Interviewer: An aspartate in a loop of our target, a DUF2190 domain-containing protein from Geobacteraceae, takes hydrogen bonds from both chains of the starting antibody Fv.

The target is: MRPGNRYNYFIQGAIPRYRFVTPGTVDRSVKVAAGATAPLIGVCHDINLADGERGDIVRDAMPEIEYGGTITRGDLLTADAEGRAIAVVDPAAGTTVYYGAIAEVSGVVGDICPTFLAIGKLIGPAV

The starting Fv is: VH: EVQLVESGGGLVQPGGSLRLSCATSGYTSNVLIIHWVRQAPGKGLEWVASIRAGYEFINYNQRFKGRFTISLDKSKRTAYLQMNSLRAEDTAVYYCASSFTKPLKYWGQGTLVTVSS VL: DIQMTQSPSSLSASVGDRVTITCRASQSLIINGVNDLHWYQQKPGKAPKVLISYASRLQSGVPSRFSGSGSGTDFTLTISSLQPEDFATYYCQHDHGTLYTFGQGTKVEIK

Modelled complex:
């Protein structure tokens, strides 16, 4: 694990390692991010997190994330349905896409790769 | 709204050097990608280089290998294209453009570089 | 490298005509289920402007007479009823990993 700020959270639903996470439904909780419209707050890094326990989420620096698709170095990354990293596609009108990282290396689905955490959103054109 | 203004074009002799500037404003995100795209007189568009602001993810069209360098001064919000060993075929209008991911949504008006004796 | 070929290289048309421009790629432009192909318009003396992103997504402020279609290797830009302001050069573009590639352009001229 590279040094970075880690925060302890209550885990809602088991979270596989190397996944993006989103806020859970109660205070100080997280769950796996299930798509590009989920707000991103960090990564479950190299440890699987069990439902109903507490676990650490990496919120900065350069954690590894599992790729959910074809990624080119420098791509802006968002979550797929399983919280894996996929390249951001510009949001459609009236939608918002949340991003969480920038790819340090190119890779394909299933690769576990270093990323630079960069959290924010892209807002689609007004309707 | 992102706005881009190029400057630094002009007349230069073959073998010379020139640095182009692309001043950016209207923001926002440190994830913006700045591109240089050129167009020779009467010809099509040719991508030159890109840099993602704040993260030094730089890509070059290999056709210009070693002659052109893209850089960014974050404090001035200005990208640069350093062009060395210029040749007559480098004569073109040079545009800066920007994207967050793929489409080049914002473009400057271009700056003309003429390489001639 | 991906080769991008537009057809035709130029055309002459009258106001009101339906105009069709094609872009063909040497390999599929689908990346993660999305067609990574964009269309630009450039009027003489002006910078290019994006019209269509991701093959078919009309950009804000672009008239609805413009549309994009196609998938994989074959793409089409259509102007349903050509207007005087549409006389321009049109480019398709793909980002192939670390290289941005434009088609050679299609010039649309007034007959």
């Amino acid at each position: 694990m590279r040094p970075g700020n880690r925060y302890n959270y209550f885990i809602q639903g088991a979270i596989p390692r190397y996944r993006f996470v989103t806020p859970g439904t109660v205070d100080r909780s997280v769950k796996v991010a299930a798509g590009a419209t989920a707000p991103l707050i960090g990564v479950c890094h190299d440890i699987n997190l069990a439902d109903g326990e507490r676990g650490d989420i990496v919120r900065d620096a350069m954690p590894e994330i599992e790729y959910g698709g074809t990624i080119t170095r420098g791509d802006l990354l968002t979550a797929d349905a399983e919280g894996r990293a996929i390249a951001v596609v510009d949001p459609a009108a009236g939608t918002t896409v949340y991003y969480g990282a920038i790819a340090e290396v190119s890779g394909v689905v299933g690769d576990i790769c270093p990323t630079f955490l960069a959290i924010g959103k892209l807002i689609g054109p007004a309707v | 709204e992102v706005q881009l203004v190029e400057s630094g074009g002009g007349l230069v002799q073959p073998g010379g050097s020139l640095r182009l500037s692309c001043a950016t404003s209207g923001y926002t995100s440190n994830v913006l990608i700045i591109h240089w795209v050129r167009q020779a007189p009467g010809k099509g568009l040719e991508w030159v280089a890109s840099i993602r602001a704040g993260y030094e993810f730089i890509n070059y069209n290999q056709r210009f290998k070693g002659r052109f360098t893209i850089s960014l001064d974050k404090s001035k919000r200005t990208a640069y294209l350093q062009m060395n060993s210029l040749r007559a075929e480098d004569t073109a209008v040079y545009y800066c453009a920007s994207s967050f991911t793929k489409p080049l949504k914002y473009w400057g008006q271009g700056t003309l570089v003429t390489v001639s004796s | 490298d991906i080769q991008m070929t537009q057809s035709p290289s130029s055309l002459s048309a009258s106001v009101g005509d339906r105009v069709t421009i094609t872009c063909r790629a040497s390999q599929s432009l689908i990346i993660n289920g999305v067609n990574d192909l964009h269309w630009y318009q450039q009027k003489p003396g002006k910078a290019p402007k994006v019209l269509i992103s991701y093959a078919s997504r009309l950009q804000s402020g672009v008239p609805s007479r413009f549309s994009g279609s196609g998938s994989g290797t074959d793409f089409t830009l259509t102007i349903s009823s050509l207007q005087p302001e549409d006389f321009a050069t049109y480019y398709c573009q793909h980002d192939h990993g670390t290289l941005y590639t434009f088609g050679q352009g299609t010039k649309v001229e007034i007959k």

How should we read the interface?

Designer: Every structure and binding outcome here is a computed prediction, not a measurement. That aspartate is D90. Target residues have no prefix, while H: and L: mark the binder's heavy and light chains, each numbered sequentially.

Interviewer: Tell me what H:S29→I/L:N32→Q does to affinity.

Designer: Lowers it sharply, in the prediction. In CDR-H1, isoleucine cannot make serine's hydrogen bond to Y99. In CDR-L1, the longer glutamine leaves G69 and the T70 backbone for I86. Either lost hydrogen bond could matter.

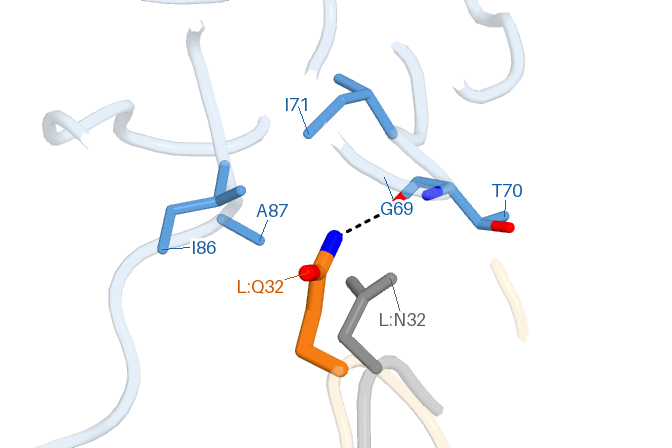
L:N32→Q near G69, T70 and I86, with the old side chain gray, the new one orange and target residues blue. Dashes in these pictures mark polar contacts in a single prediction; the text counts only contacts that most of the models share.

Interviewer: Is H:Y55→F/H:P103→A an improvement over the running best?

Designer: No, it's modelled as on par. Phenylalanine in CDR-H2 still rests against I102 and F116, so the hydroxyl looks dispensable. Alanine in CDR-H3 retains little of proline's contact with D90.

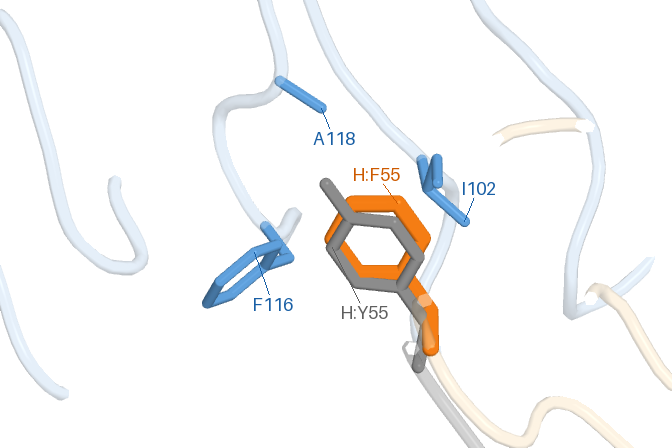
H:Y55→F beside I102, F116 and A118.

Interviewer: Is H:R52→N/H:T101→K harmful or helpful?

Designer: Very harmful, the prediction suggests. H:R52 normally hydrogen-bonds to the G74 backbone, while H:T101 meets V88 and bonds to D90. The variant cannot be placed reliably on the target, so there are no new contacts to interpret.

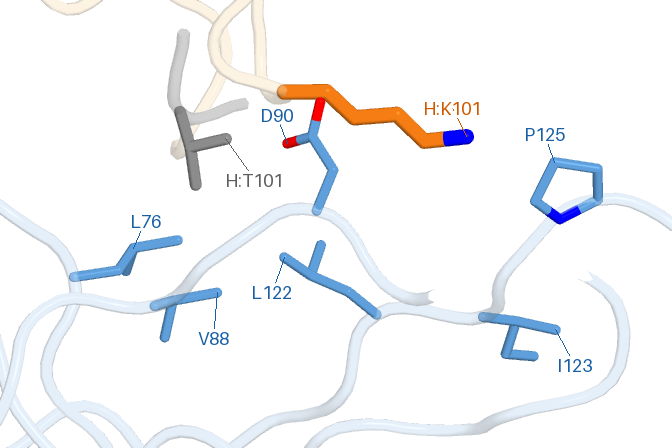
H:T101→K with L76, V88 and D90.

Interviewer: Is binding diminished in H:F57→Y/L:I31→T?

Designer: No, predicted binding is about the same. Tyrosine in CDR-H2 keeps R73, G74 and I102 and hydrogen-bonds to E104, while threonine sits closer against T70. Contacts also appear at P125 and T72, without a net benefit.

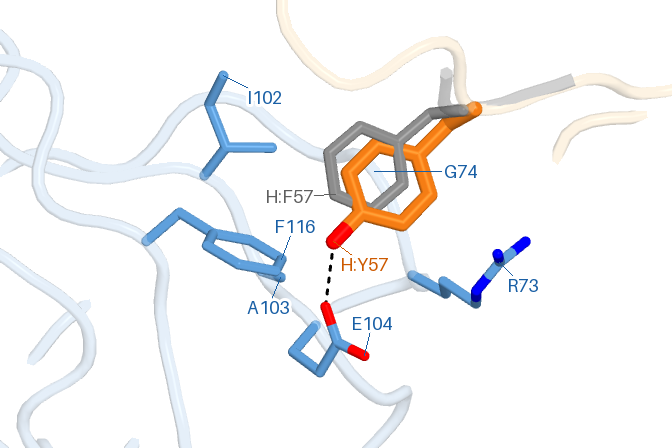
H:F57→Y among R73, G74, I102 and E104.

Interviewer: What does H:F100→G/L:T98→E do to affinity?

Designer: Lowers it, as computed. Glycine removes the CDR-H3 ring that covers L122. Glutamate in CDR-L3 goes from threonine's glancing contact to engaging T72, R73 and S106, but L:Y54 loses a hydrogen bond to D90 and L:R57 leaves A92. The losses seem to outweigh the gains.

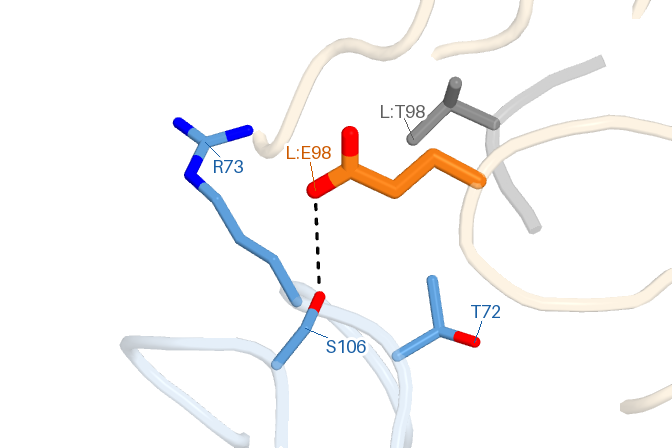
L:T98→E near T72, R73 and S106.

Interviewer: Does H:N59→D/L:G97→F improve on the running best?

Designer: No, they're level in the prediction. Aspartate turns a faint contact with R73 into a salt bridge, and phenylalanine only grazes T72, as glycine does. The charge pair may just repay the cost of shedding water.

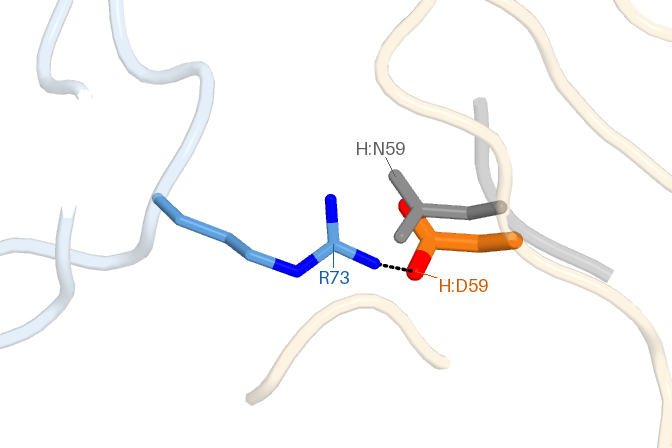
H:N59→D beside R73.

Interviewer: Is H:F100→V harmful or helpful?

Designer: Neither, by the prediction. Valine still reaches L122, suggesting that a smaller hydrophobic side chain can do the ring's job.

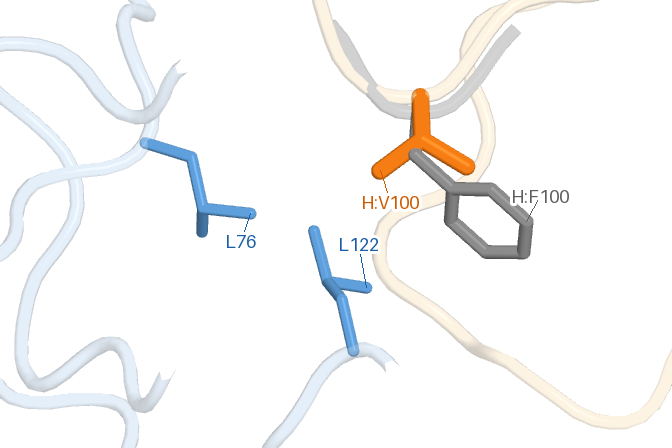
H:F100→V with L76 and L122.

Interviewer: Does H:F57→W diminish binding?

Designer: No, it's expected to hold about steady. Tryptophan keeps R73 and G74 but gives up I102 and E104, so this position seems tolerant. The starting design remains the running best.

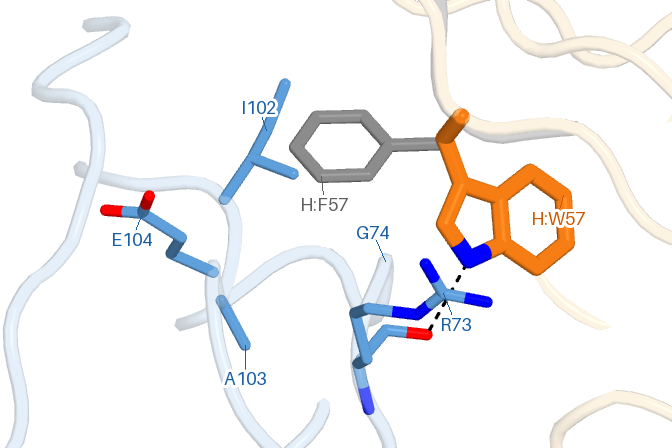
H:F57→W with R73, G74, I102 and E104.

Interviewer: Tell me what H:F57→Y/L:N32→S does to affinity.

Designer: Raises it, in the prediction, and both substitutions carry forward. Tyrosine leaves R73 and hydrogen-bonds to E104. The short serine exchanges G69 and T70 for contact with I86 and a bond to the A87 backbone. Elsewhere, H:R52 gains L76, and H:T101 gains V89 and the D90 backbone. The same tyrosine brings no gain alongside L:I31→T, so the serine or the pairing may be responsible.

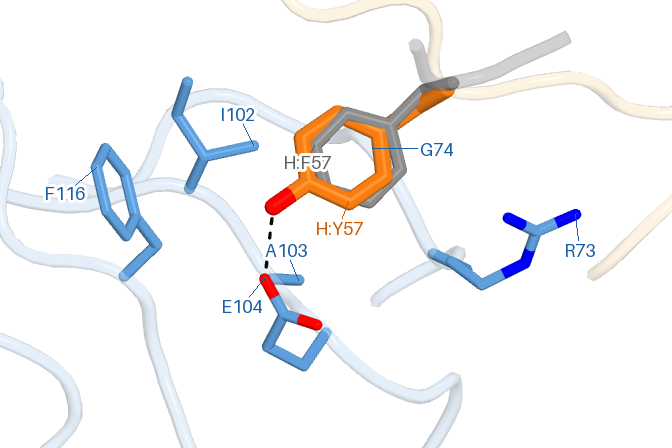
H:F57→Y near G74, I102 and E104.

Interviewer: Is H:I33→K/H:Y57→F an improvement over that design?

Designer: No, it's a predicted setback. Phenylalanine picks up F116 but loses the E104 hydrogen bond. Lysine skims G74 and D75, where isoleucine has no lasting contact. H:K105 gains a salt bridge to D90, yet the new backbone bonds to A87 and D90 disappear, and L:D95 comes close to D75, where like charges may repel.

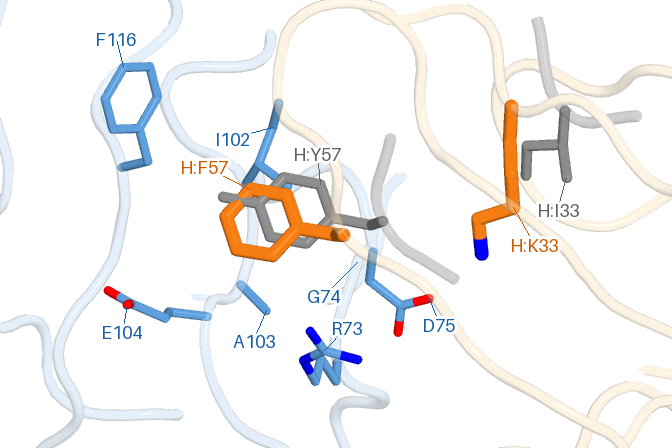
H:I33→K/H:Y57→F with G74, D75, E104 and F116.

Interviewer: Is L:S32→N/L:D95→R harmful or helpful?

Designer: Helpful, as modelled, and it becomes the running best. Asparagine returns to G69 and the T70 backbone, keeping I86 but not A87. In CDR-L3, an aspartate with no stable partner becomes an arginine that hydrogen-bonds to T72 and forms a salt bridge with D75. That charge match is a plausible cause, though it isn't isolated. The recent gains at H:R52 and H:T101 lapse.

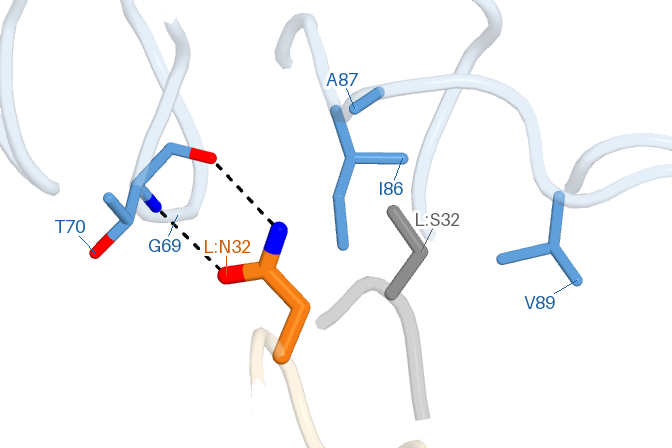
L:S32→N near G69, T70, I86 and A87.

Interviewer: Is binding diminished in L:N32→R/L:G97→E?

Designer: Yes, predicted binding is greatly diminished. Arginine keeps I86 but abandons G69 and T70, bonding to the G68 backbone instead. Glutamate stays at the fringe of T72. As with glutamine earlier, a long side chain may fit poorly at L:32, though both cases include another substitution.

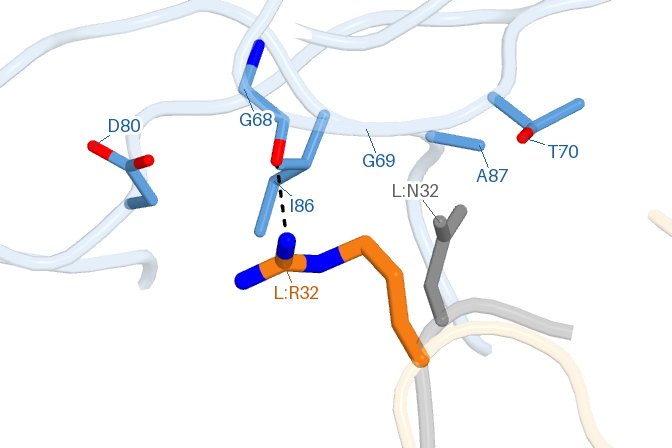
L:N32→R with G68, G69, T70 and I86.

Interviewer: What does H:V31→L/H:I58→D do to affinity?

Designer: Lowers the computed affinity. Leucine keeps L76 and Y99 and adds I102, while aspartate preserves the bond from its own backbone to R73. L:N32 slips off I86, but the contacts don't really explain the decline.

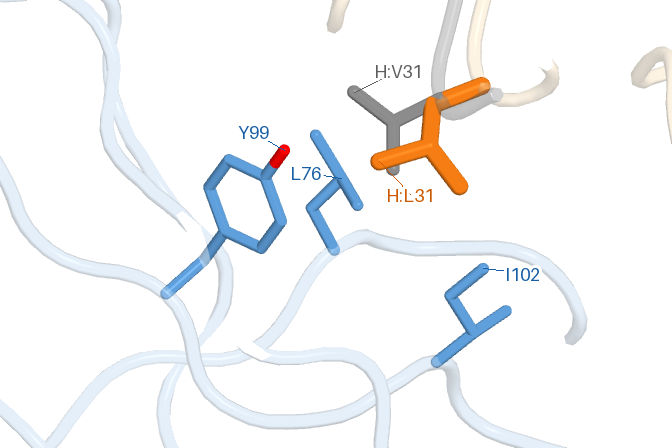
H:V31→L beside L76, Y99 and I102.

Interviewer: Is H:Y57→L/L:G97→E an improvement over the running best?

Designer: No, it's predicted to be on par, and isn't kept. Leucine trades G74, I102 and E104 for R73 and F116, so neither ring nor hydroxyl seems essential. Glutamate again only brushes T72. Its being tolerated here points toward L:N32→R as the trouble in the earlier step.

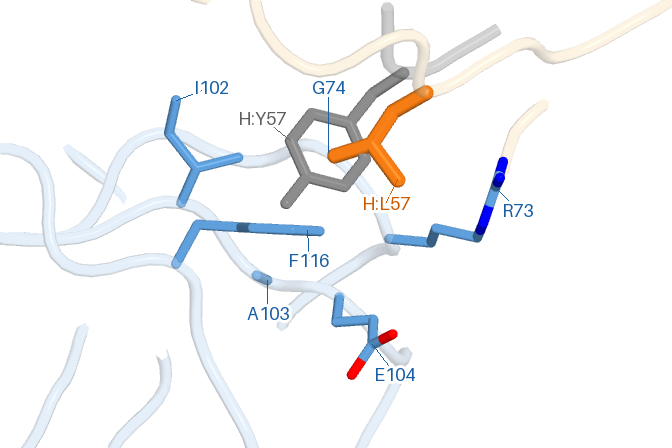
H:Y57→L with R73, I102, E104 and F116.

Interviewer: Is H:T101→Q harmful or helpful?

Designer: Helpful, according to the prediction, and it's kept. Threonine contacts V88 and bonds to D90. Glutamine lies against D75, L76 and V88, hydrogen-bonding to the backbones of L76 and V88, while the H:K102 backbone takes up D90. This substitution comes alone and earns the credit, probably because its longer amide can both donate and accept hydrogen bonds.

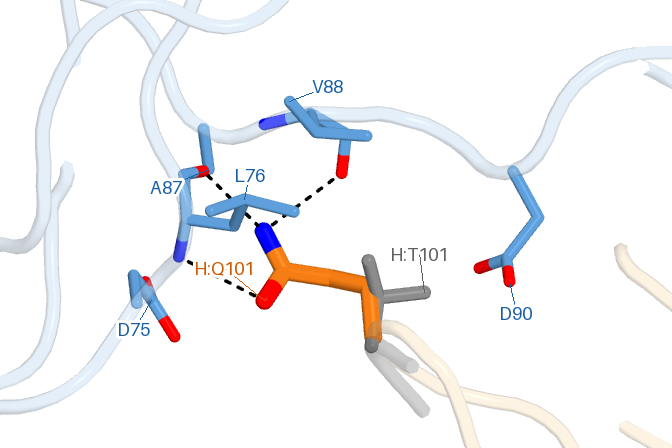
H:T101→Q among D75, L76, V88 and D90.

Interviewer: Which design comes out best overall?

Designer: The one carrying H:F57→Y/H:T101→Q/L:D95→R, with L:N32 restored. It is predicted to bind far better than the start, with a confidently modelled interface.

Its sequence is: VH: EVQLVESGGGLVQPGGSLRLSCATSGYTSNVLIIHWVRQAPGKGLEWVASIRAGYEYINYNQRFKGRFTISLDKSKRTAYLQMNSLRAEDTAVYYCASSFQKPLKYWGQGTLVTVSS VL: DIQMTQSPSSLSASVGDRVTITCRASQSLIINGVNDLHWYQQKPGKAPKVLISYASRLQSGVPSRFSGSGSGTDFTLTISSLQPEDFATYYCQHRHGTLYTFGQGTKVEIK

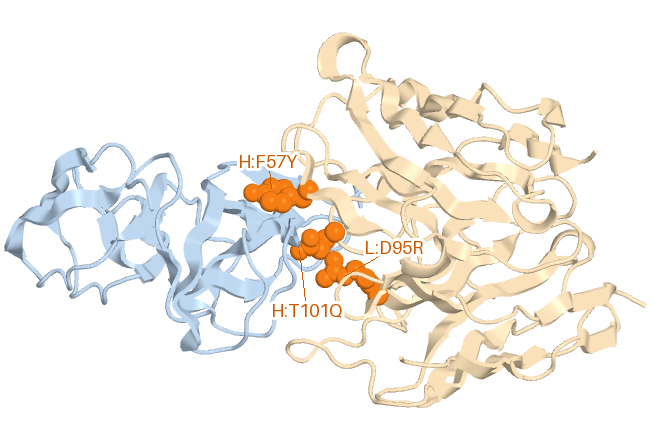
The whole final complex, with the target pale blue, the binder pale orange and side chains that differ from the start as orange spheres.

Interviewer: So what does this target want from a binder?

Designer: The predictions favor polar side chains of the right length to reach its backbone: glutamine at H:101 for L76 and V88, and asparagine or serine at L:32 for T70 or A87. They also appear to favor arginine at L:95, opposite D75. The best design keeps H:R52 on G74, and L:Y54 and L:R57 around D90.

Hydrophobic contacts support these bonds: valine at H:31 against L76 and Y99, an aromatic ring at H:55 over I102 and F116, and phenylalanine or valine at H:100 against L122. H:57 accepts aromatic side chains or leucine.

On the less certain evidence of paired substitutions, the predictions discourage long side chains at L:32, glycine at H:100, losing the H:S29 hydroxyl, and combining asparagine at H:52 with lysine at H:101.